The target is a YbaK/aminoacyl-tRNA synthetase-associated domain-containing protein.

Target sequence: MNTQDLYENNIKLLKSLNVQFKECTSEPVLSYETAEKVRKEFGLTGTESKSLFLKAKDGKYYMFVSVEGKRADFEKIKDKLGVKISVASQEELKSQTGCEPYCAIPFGYPKEITILIDPEIYNQQKFIFSPGPTEKTIEIAGKDVEIIFSALPNNKIRL

Starting binder sequence: SELTEAERVEEIIYGVIQDGQYFPGKEQAIKDLEDVLKKHPEYPRYSETLEKVKGMSLEEFIAFMEEMRKKAEED

Here is the predicted structure of the unmutated complex.
Amino acid sequence: MNTQDLYENNIKLLKSLNVQFKECTSEPVLSYETAEKVRKEFGLTGTESKSLFLKAKDGKYYMFVSVEGKRADFEKIKDKLGVKISVASQEELKSQTGCEPYCAIPFGYPKEITILIDPEIYNQQKFIFSPGPTEKTIEIAGKDVEIIFSALPNNKIRL
Amino acid sequence: SELTEAERVEEIIYGVIQDGQYFPGKEQAIKDLEDVLKKHPEYPRYSETLEKVKGMSLEEFIAFMEEMRKKAEED
Repeated sequence: MNTQDLYENNIKLLKSLNVQFKECTSEPVLSYETAEKVRKEFGLTGTESKSLFLKAKDGKYYMFVSVEGKRADFEKIKDKLGVKISVASQEELKSQTGCEPYCAIPFGYPKEITILIDPEIYNQQKFIFSPGPTEKTIEIAGKDVEIIFSALPNNKIRL
Repeated sequence: SELTEAERVEEIIYGVIQDGQYFPGKEQAIKDLEDVLKKHPEYPRYSETLEKVKGMSLEEFIAFMEEMRKKAEED
């Protein structure tokens, strides 16, 4: 799986759910500064997503999905899962999901990856995320976030 | 395995500076460590880690981040 496969999975899902979305093409977004530049250039006013790829001591992989500016509570996650977790390597991120290093995405990766949902993602007016390729940015209405995550084949754990 | 106090502090700090959407870079990591230090003055080793990071080249910082990730994974 590569970023093009992730992109196709994202677009297919959005279209199949009749979710309207704004798609922007830009220089690669590899920093917070570039993400802000893209938001200003394209008039995006939504909240940026944040994803962090985690590995549990039992070898299972999780994607923590939240909003920019929020920290993962590793102790809370450990208590919820019953197992210690740590940040997975960038090599593991790429091999397990197809994401570029340091560019984890909220959805579109294999169903074997369990999603740890910060429910704050459901409280946004608009939601901004990457569909895989670092040159692409998508914005959707906040009301559609729960529709998307409910339809995903991945196991989901609400934090 | 049992972590020393210094190793526990480094693991916590590593979690703070790795907890981002993008590669943080040295400047952002310093800012995050300063924020943690303000909230947790009882952890004097945060100052030591902050000074270490300030003194690193970008290449040294990247190696430090991977070293800390491996330590956290092994525990």

Every structure and binding outcome here is a computed prediction, not a measurement.

The first candidate gives the binder asparagine in place of Asp19 and aspartate in place of Tyr22, and its predicted hold on the target is stronger. Position 19, in helix 1, loses its salt bridge to target Lys50, and loop position 22 gives up its packing around target Tyr32. The binder shifts, bringing its Tyr14 against target Phe74 and its Gln18 against target Val87, which may outweigh those losses. This becomes the current lead.

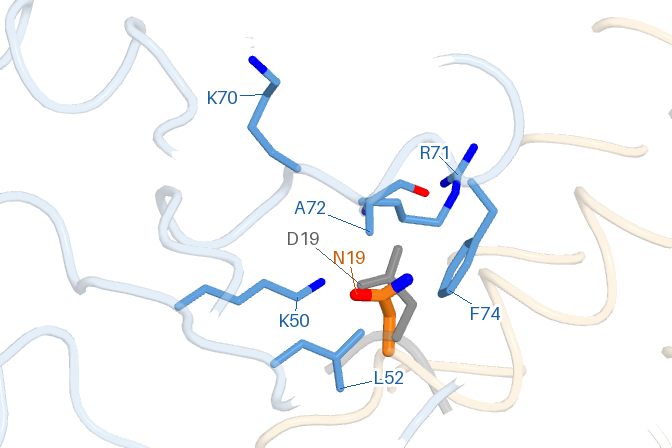
Asparagine (orange) in place of Asp19 (gray), with target residues including Lys50, Arg71 and Ala72 (blue). These views use one predicted model apiece and draw its polar contacts as dashes; the description keeps to bonds found in a majority of the models.

With proline in place of Phe23, predicted binding goes down sharply. The phenylalanine, in the binder's loop, rests against target Leu30 and Cys103, whereas proline meets Leu30 and Ser31. Proline's smaller ring and constrained backbone probably suit this patch poorly, and Phe23 stays.

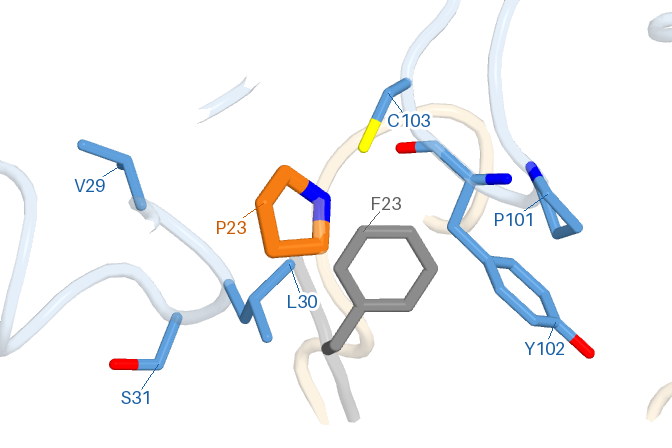
Proline in place of Phe23, with target Leu30, Ser31 and Cys103.

After substituting arginine for Tyr14 and asparagine for Gln21, the computed affinity is far lower. Binder Tyr14 lies against target Phe74, Ser86 and Val87 and hydrogen-bonds to the Val87 backbone, while arginine finds no lasting partner. Binder Asn21 does reach target Tyr32 and Lys50, so the lost aromatic packing is the likelier cause, though neither substitution is tested alone. Both are dropped.

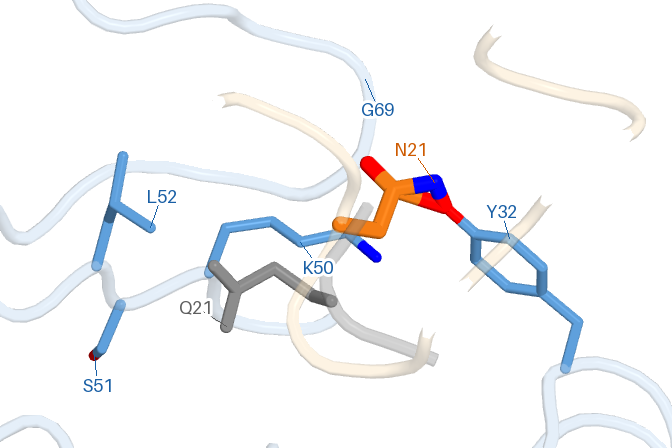
Asparagine in place of Gln21, with target Tyr32 and Lys50.

A candidate with proline in place of Phe23 and glutamine in place of Ile62 is predicted to perform far worse than the current lead. No reliable bound arrangement emerges. Binder Ile62, in helix 4, only grazes target Tyr102, and the proline, already damaging alone, could account for the decline.

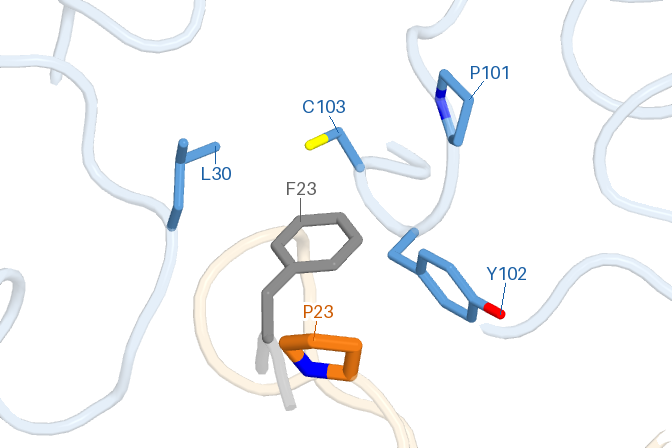
Proline in place of Phe23, with target Leu30, Tyr102 and Cys103.

With phenylalanine in place of Gln21, isoleucine in place of Asp22 and glutamine in place of Ile62, the binder's modelled hold is stronger. Polar loop residues that hardly reach the target give way to nonpolar ones that do: Phe21 settles against target Val87 and Tyr102, and Ile22 against target Lys50 and Leu52. Position 62 remains marginal. Burying more nonpolar surface is a plausible explanation, but the credit cannot be divided, and all three substitutions enter the current lead.

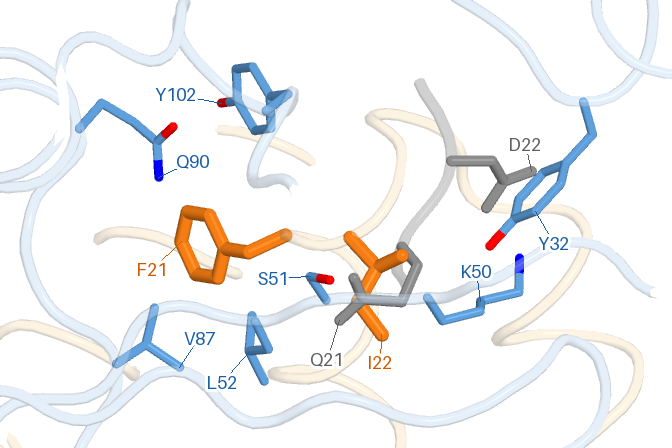
Phenylalanine in place of Gln21 and isoleucine in place of Asp22, with target Lys50, Leu52, Val87 and Tyr102, the old binder overlaid on the new pose.

With aspartate in place of Asn19 and histidine in place of Ile22, predicted binding roughly stays put. Binder position 19 trades contacts with target Arg71 and Ala72 for packing at Tyr32 and a salt bridge to Lys50. Position 22 leaves target Leu52 but meets Tyr32 and hydrogen-bonds to the Ser51 backbone. The exchanges appear to cancel, and the current lead stands.

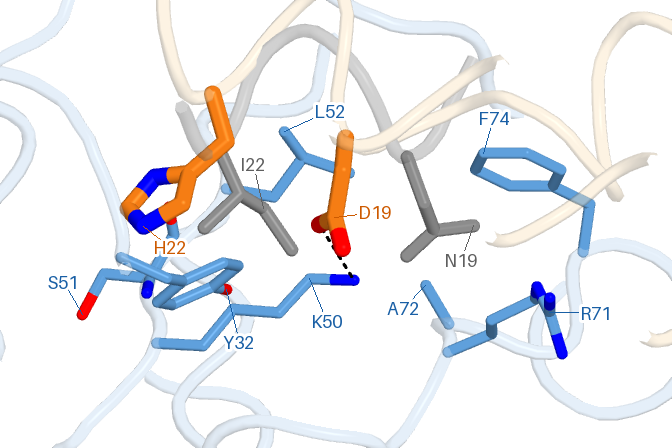
Aspartate in place of Asn19 and histidine in place of Ile22, with target Tyr32, Lys50 and Ser51.

Once the binder has valine in place of Ile22, isoleucine in place of Phe23 and serine in place of Asp32, its expected affinity is much lower. Position 22 moves from target Lys50 and Leu52 to Tyr32, while position 23 keeps target Leu30 but loses Ser31 and Tyr32. In helix 2, neutral serine cannot sustain the salt bridge to target Arg71. Any of these losses could matter, and none of the substitutions is kept.

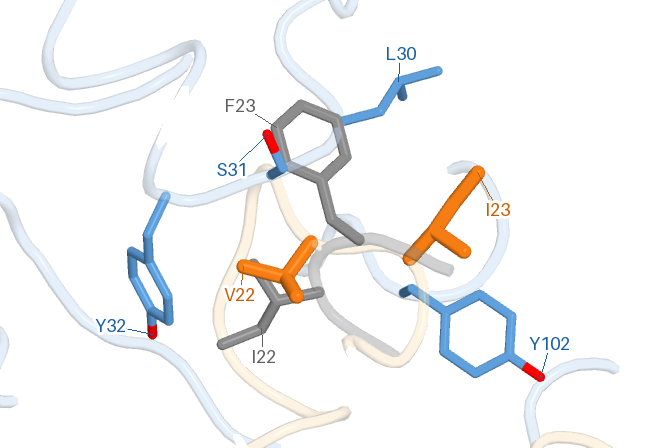
Valine in place of Ile22 and isoleucine in place of Phe23, with target Leu30 and Tyr32, the old binder overlaid on the new pose.

Against the target, a candidate with only proline in place of Phe23 is computed to perform far worse than the current lead. Here the phenylalanine spans target Leu30, Ser31 and Tyr32, and with proline the binder cannot be placed with confidence. The more hydrophobic loop apparently does nothing to accommodate it.

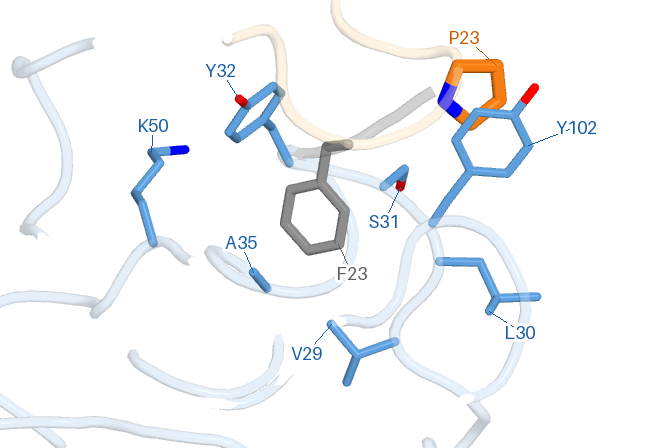
Proline in place of Phe23, overlaid on the earlier pose, with target Leu30, Ser31 and Tyr32.

In the candidate with aspartate in place of Asn19, glutamine in place of Phe21 and phenylalanine in place of Ile22, the predicted hold is far weaker. Binder Asp19 forms a salt bridge with target Arg71 but loses Ala72. Binder Gln21 hydrogen-bonds to the backbone of target Phe53 and Ala88 but loses Tyr102, and position 22 keeps its partners. The new polar contacts may not repay the cost of shedding water and losing the ring at 21. The candidate is set aside.

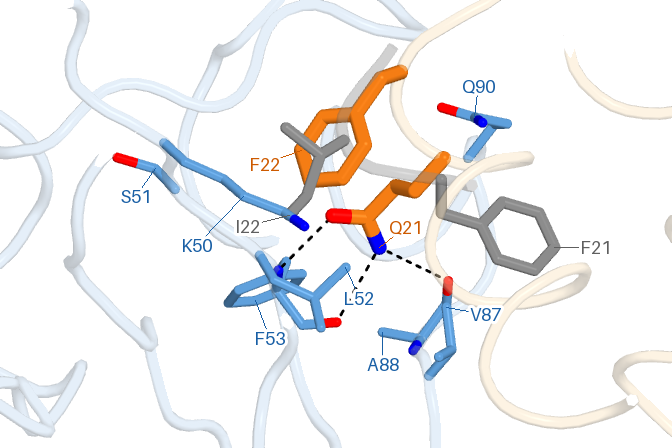
Glutamine in place of Phe21 and phenylalanine in place of Ile22, with target Lys50, Leu52, Phe53 and Val87.

With alanine in place of Gly20, predicted binding goes up. Direct contact does not explain it, since glycine only brushes target Tyr102 and alanine has no steady partner. Alanine favors helices more than glycine does, so it may steady the end of helix 1 and the adjoining loop. Nearby, binder Asn19 gains a hydrogen bond to target Lys50, Phe21 reaches target Gln90 and Phe23 reaches target Tyr102, although binder Ile22 loses its packing. Ala20 joins the current lead.

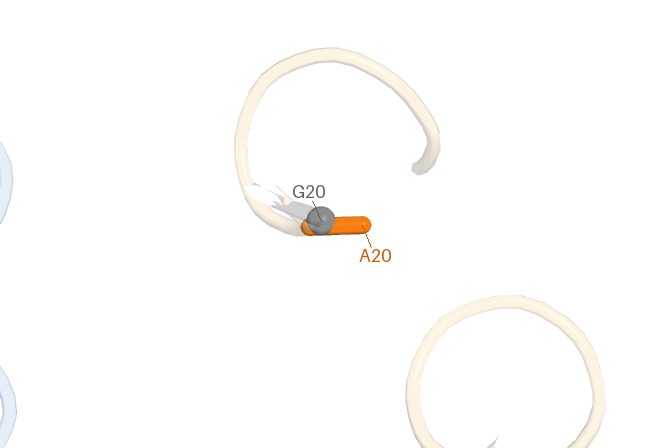
Alanine in place of Gly20, with no target residue close enough to be drawn.

With phenylalanine in place of Tyr14, tyrosine in place of Phe21 and proline in place of Asp75, the modelled affinity is lower. Both aromatic positions keep their partners, but the binder's terminal residue loses its backbone hydrogen bond with target Lys57. Binder Asn19 also lets go of target Lys50, and Phe23 of target Tyr102, so the cost may be partly indirect. The current lead is retained.

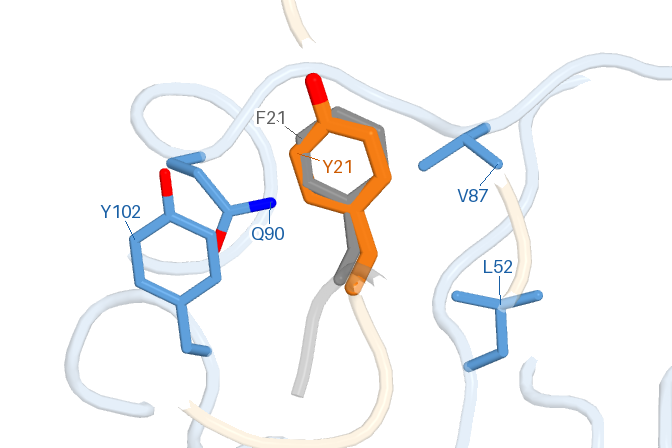
Tyrosine in place of Phe21, with target Val87, Gln90 and Tyr102.

A candidate with leucine in place of Asn19 and valine in place of Arg69 is expected to perform far worse than the current lead. It yields no trustworthy pose, so only the old contacts offer clues. Binder Asn19 hydrogen-bonds to target Lys50 and the Ala72 backbone, while binder Arg69, in helix 4, stretches along target Val87 to Ser89 and bonds to the Val87 backbone. Neither hydrocarbon side chain can supply such bonds.

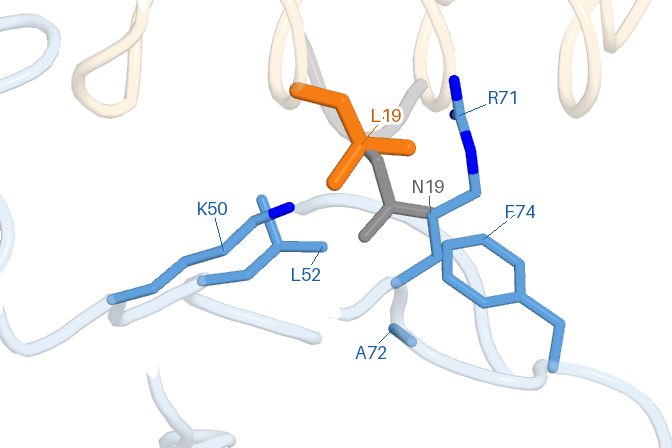
Leucine in place of Asn19, with target Lys50, Arg71 and Ala72.

With isoleucine in place of Glu11, threonine in place of Asn19 and asparagine in place of Gln62, the computed hold is much weaker, and the binder's placement is uncertain. Removing binder Glu11 should ease repulsion from target Glu75. However, branched threonine may miss the hydrogen bonds of Asn19, and a shorter residue at 62 may lose the packing that glutamine now makes with target Tyr102. All three are discarded.

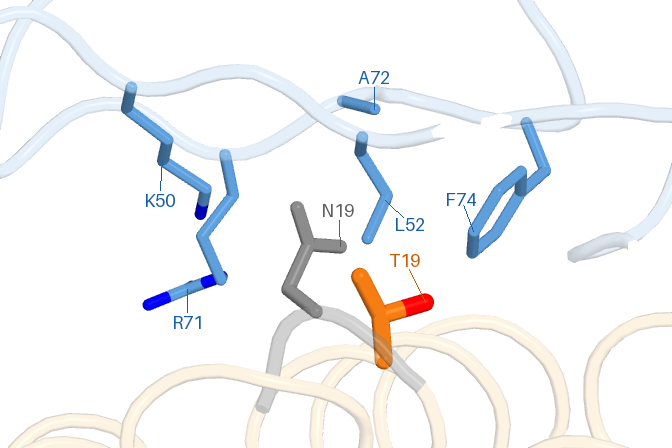
Threonine in place of Asn19, overlaid on the earlier pose, with target Lys50, Arg71 and Ala72.

With proline in place of Asn19, arginine in place of Gln28 and leucine in place of Glu74, predicted binding falls steeply. Binder Arg28 exchanges a hydrogen bond to target Tyr32 for packing there and a salt bridge to Glu68, and binder Leu74 makes a backbone hydrogen bond with target Lys57. Proline forfeits the bonds to target Lys50 and Ala72 and may distort helix 1, plausibly outweighing those gains. Nothing is carried forward.

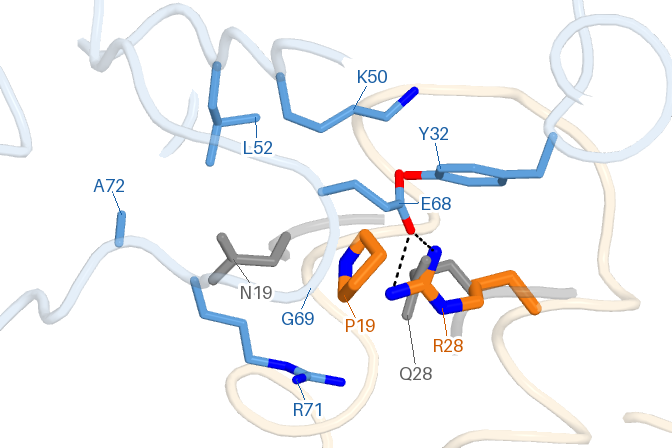
Proline in place of Asn19 and arginine in place of Gln28, with target Tyr32, Glu68 and Arg71.

After the binder receives valine in place of Asn19, methionine in place of Ile22 and asparagine in place of Asp75, its expected affinity is far lower, with no dependable pose. In the current lead, which stays, Ile22 scarcely meets the target and Asp75 bonds through backbone. Suspicion therefore falls again on losing the amide at 19, though its effect is not isolated.

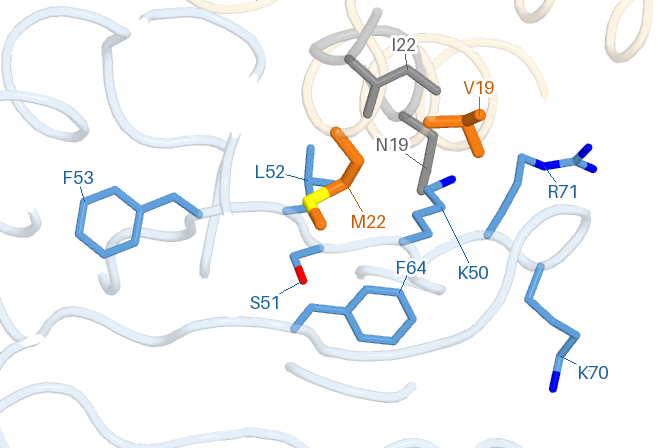
Valine in place of Asn19 and methionine in place of Ile22, overlaid on the earlier pose, with target Lys50, Leu52 and Arg71.

A candidate with aspartate in place of Glu27 and glutamine in place of Asp75 is predicted to perform worse than the current lead. The shorter side chain at 27, in helix 2, no longer rests on target Tyr32, and the terminal backbone hydrogen bond moves from target Lys57 to Lys84. Binder Tyr14 also parts from target Phe74. Any of these may contribute, and neither substitution is kept.

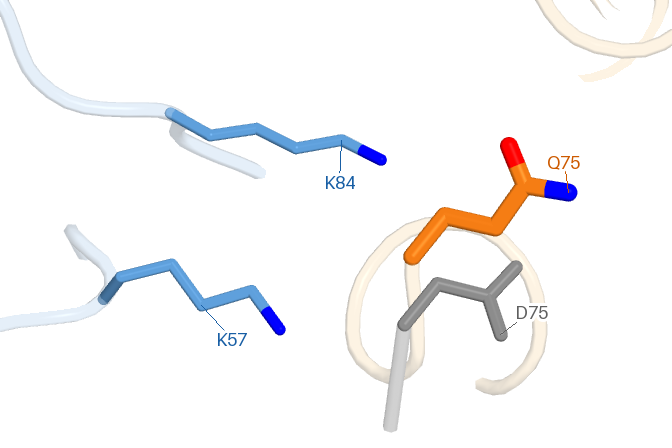
Glutamine in place of Asp75, with target Lys57 and Lys84.

The best design overall carries Asn19, Ala20, Phe21, Ile22 and Gln62. Its interface is modelled with confidence, and it is predicted to bind far better than the starting binder.

Final binder sequence: SELTEAERVEEIIYGVIQNAFIFPGKEQAIKDLEDVLKKHPEYPRYSETLEKVKGMSLEEFQAFMEEMRKKAEED

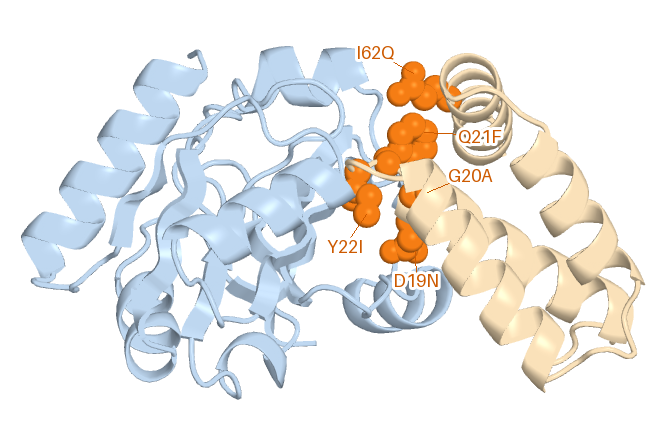
The final complex, with the target pale blue, the binder pale orange and the side chains that differ from the start as orange spheres.

The predictions favor a binder with aromatic rings at position 14 for target Phe74, at 21 for target Val87, Gln90 and Tyr102, and at 23 for target Leu30, Tyr102 and Cys103. Position 19 suits a short hydrogen-bonding side chain facing target Lys50 and Ala72: asparagine, or aspartate in some loop settings. Helix-friendly alanine at 20 is the only substitution seen to help alone, while position 22 appears more adaptable. The best design also keeps Asp32 paired with target Arg71, Arg69 along target Val87 to Ser89, and Glu27 and Gln28 at target Tyr32.

The clearest thing to avoid is proline at 23. On the less certain evidence of combined substitutions, the predictions also disfavor leucine, valine, threonine or proline at 19, arginine at 14, and giving up the ring at 21 or the charged side chains at 32 and 69.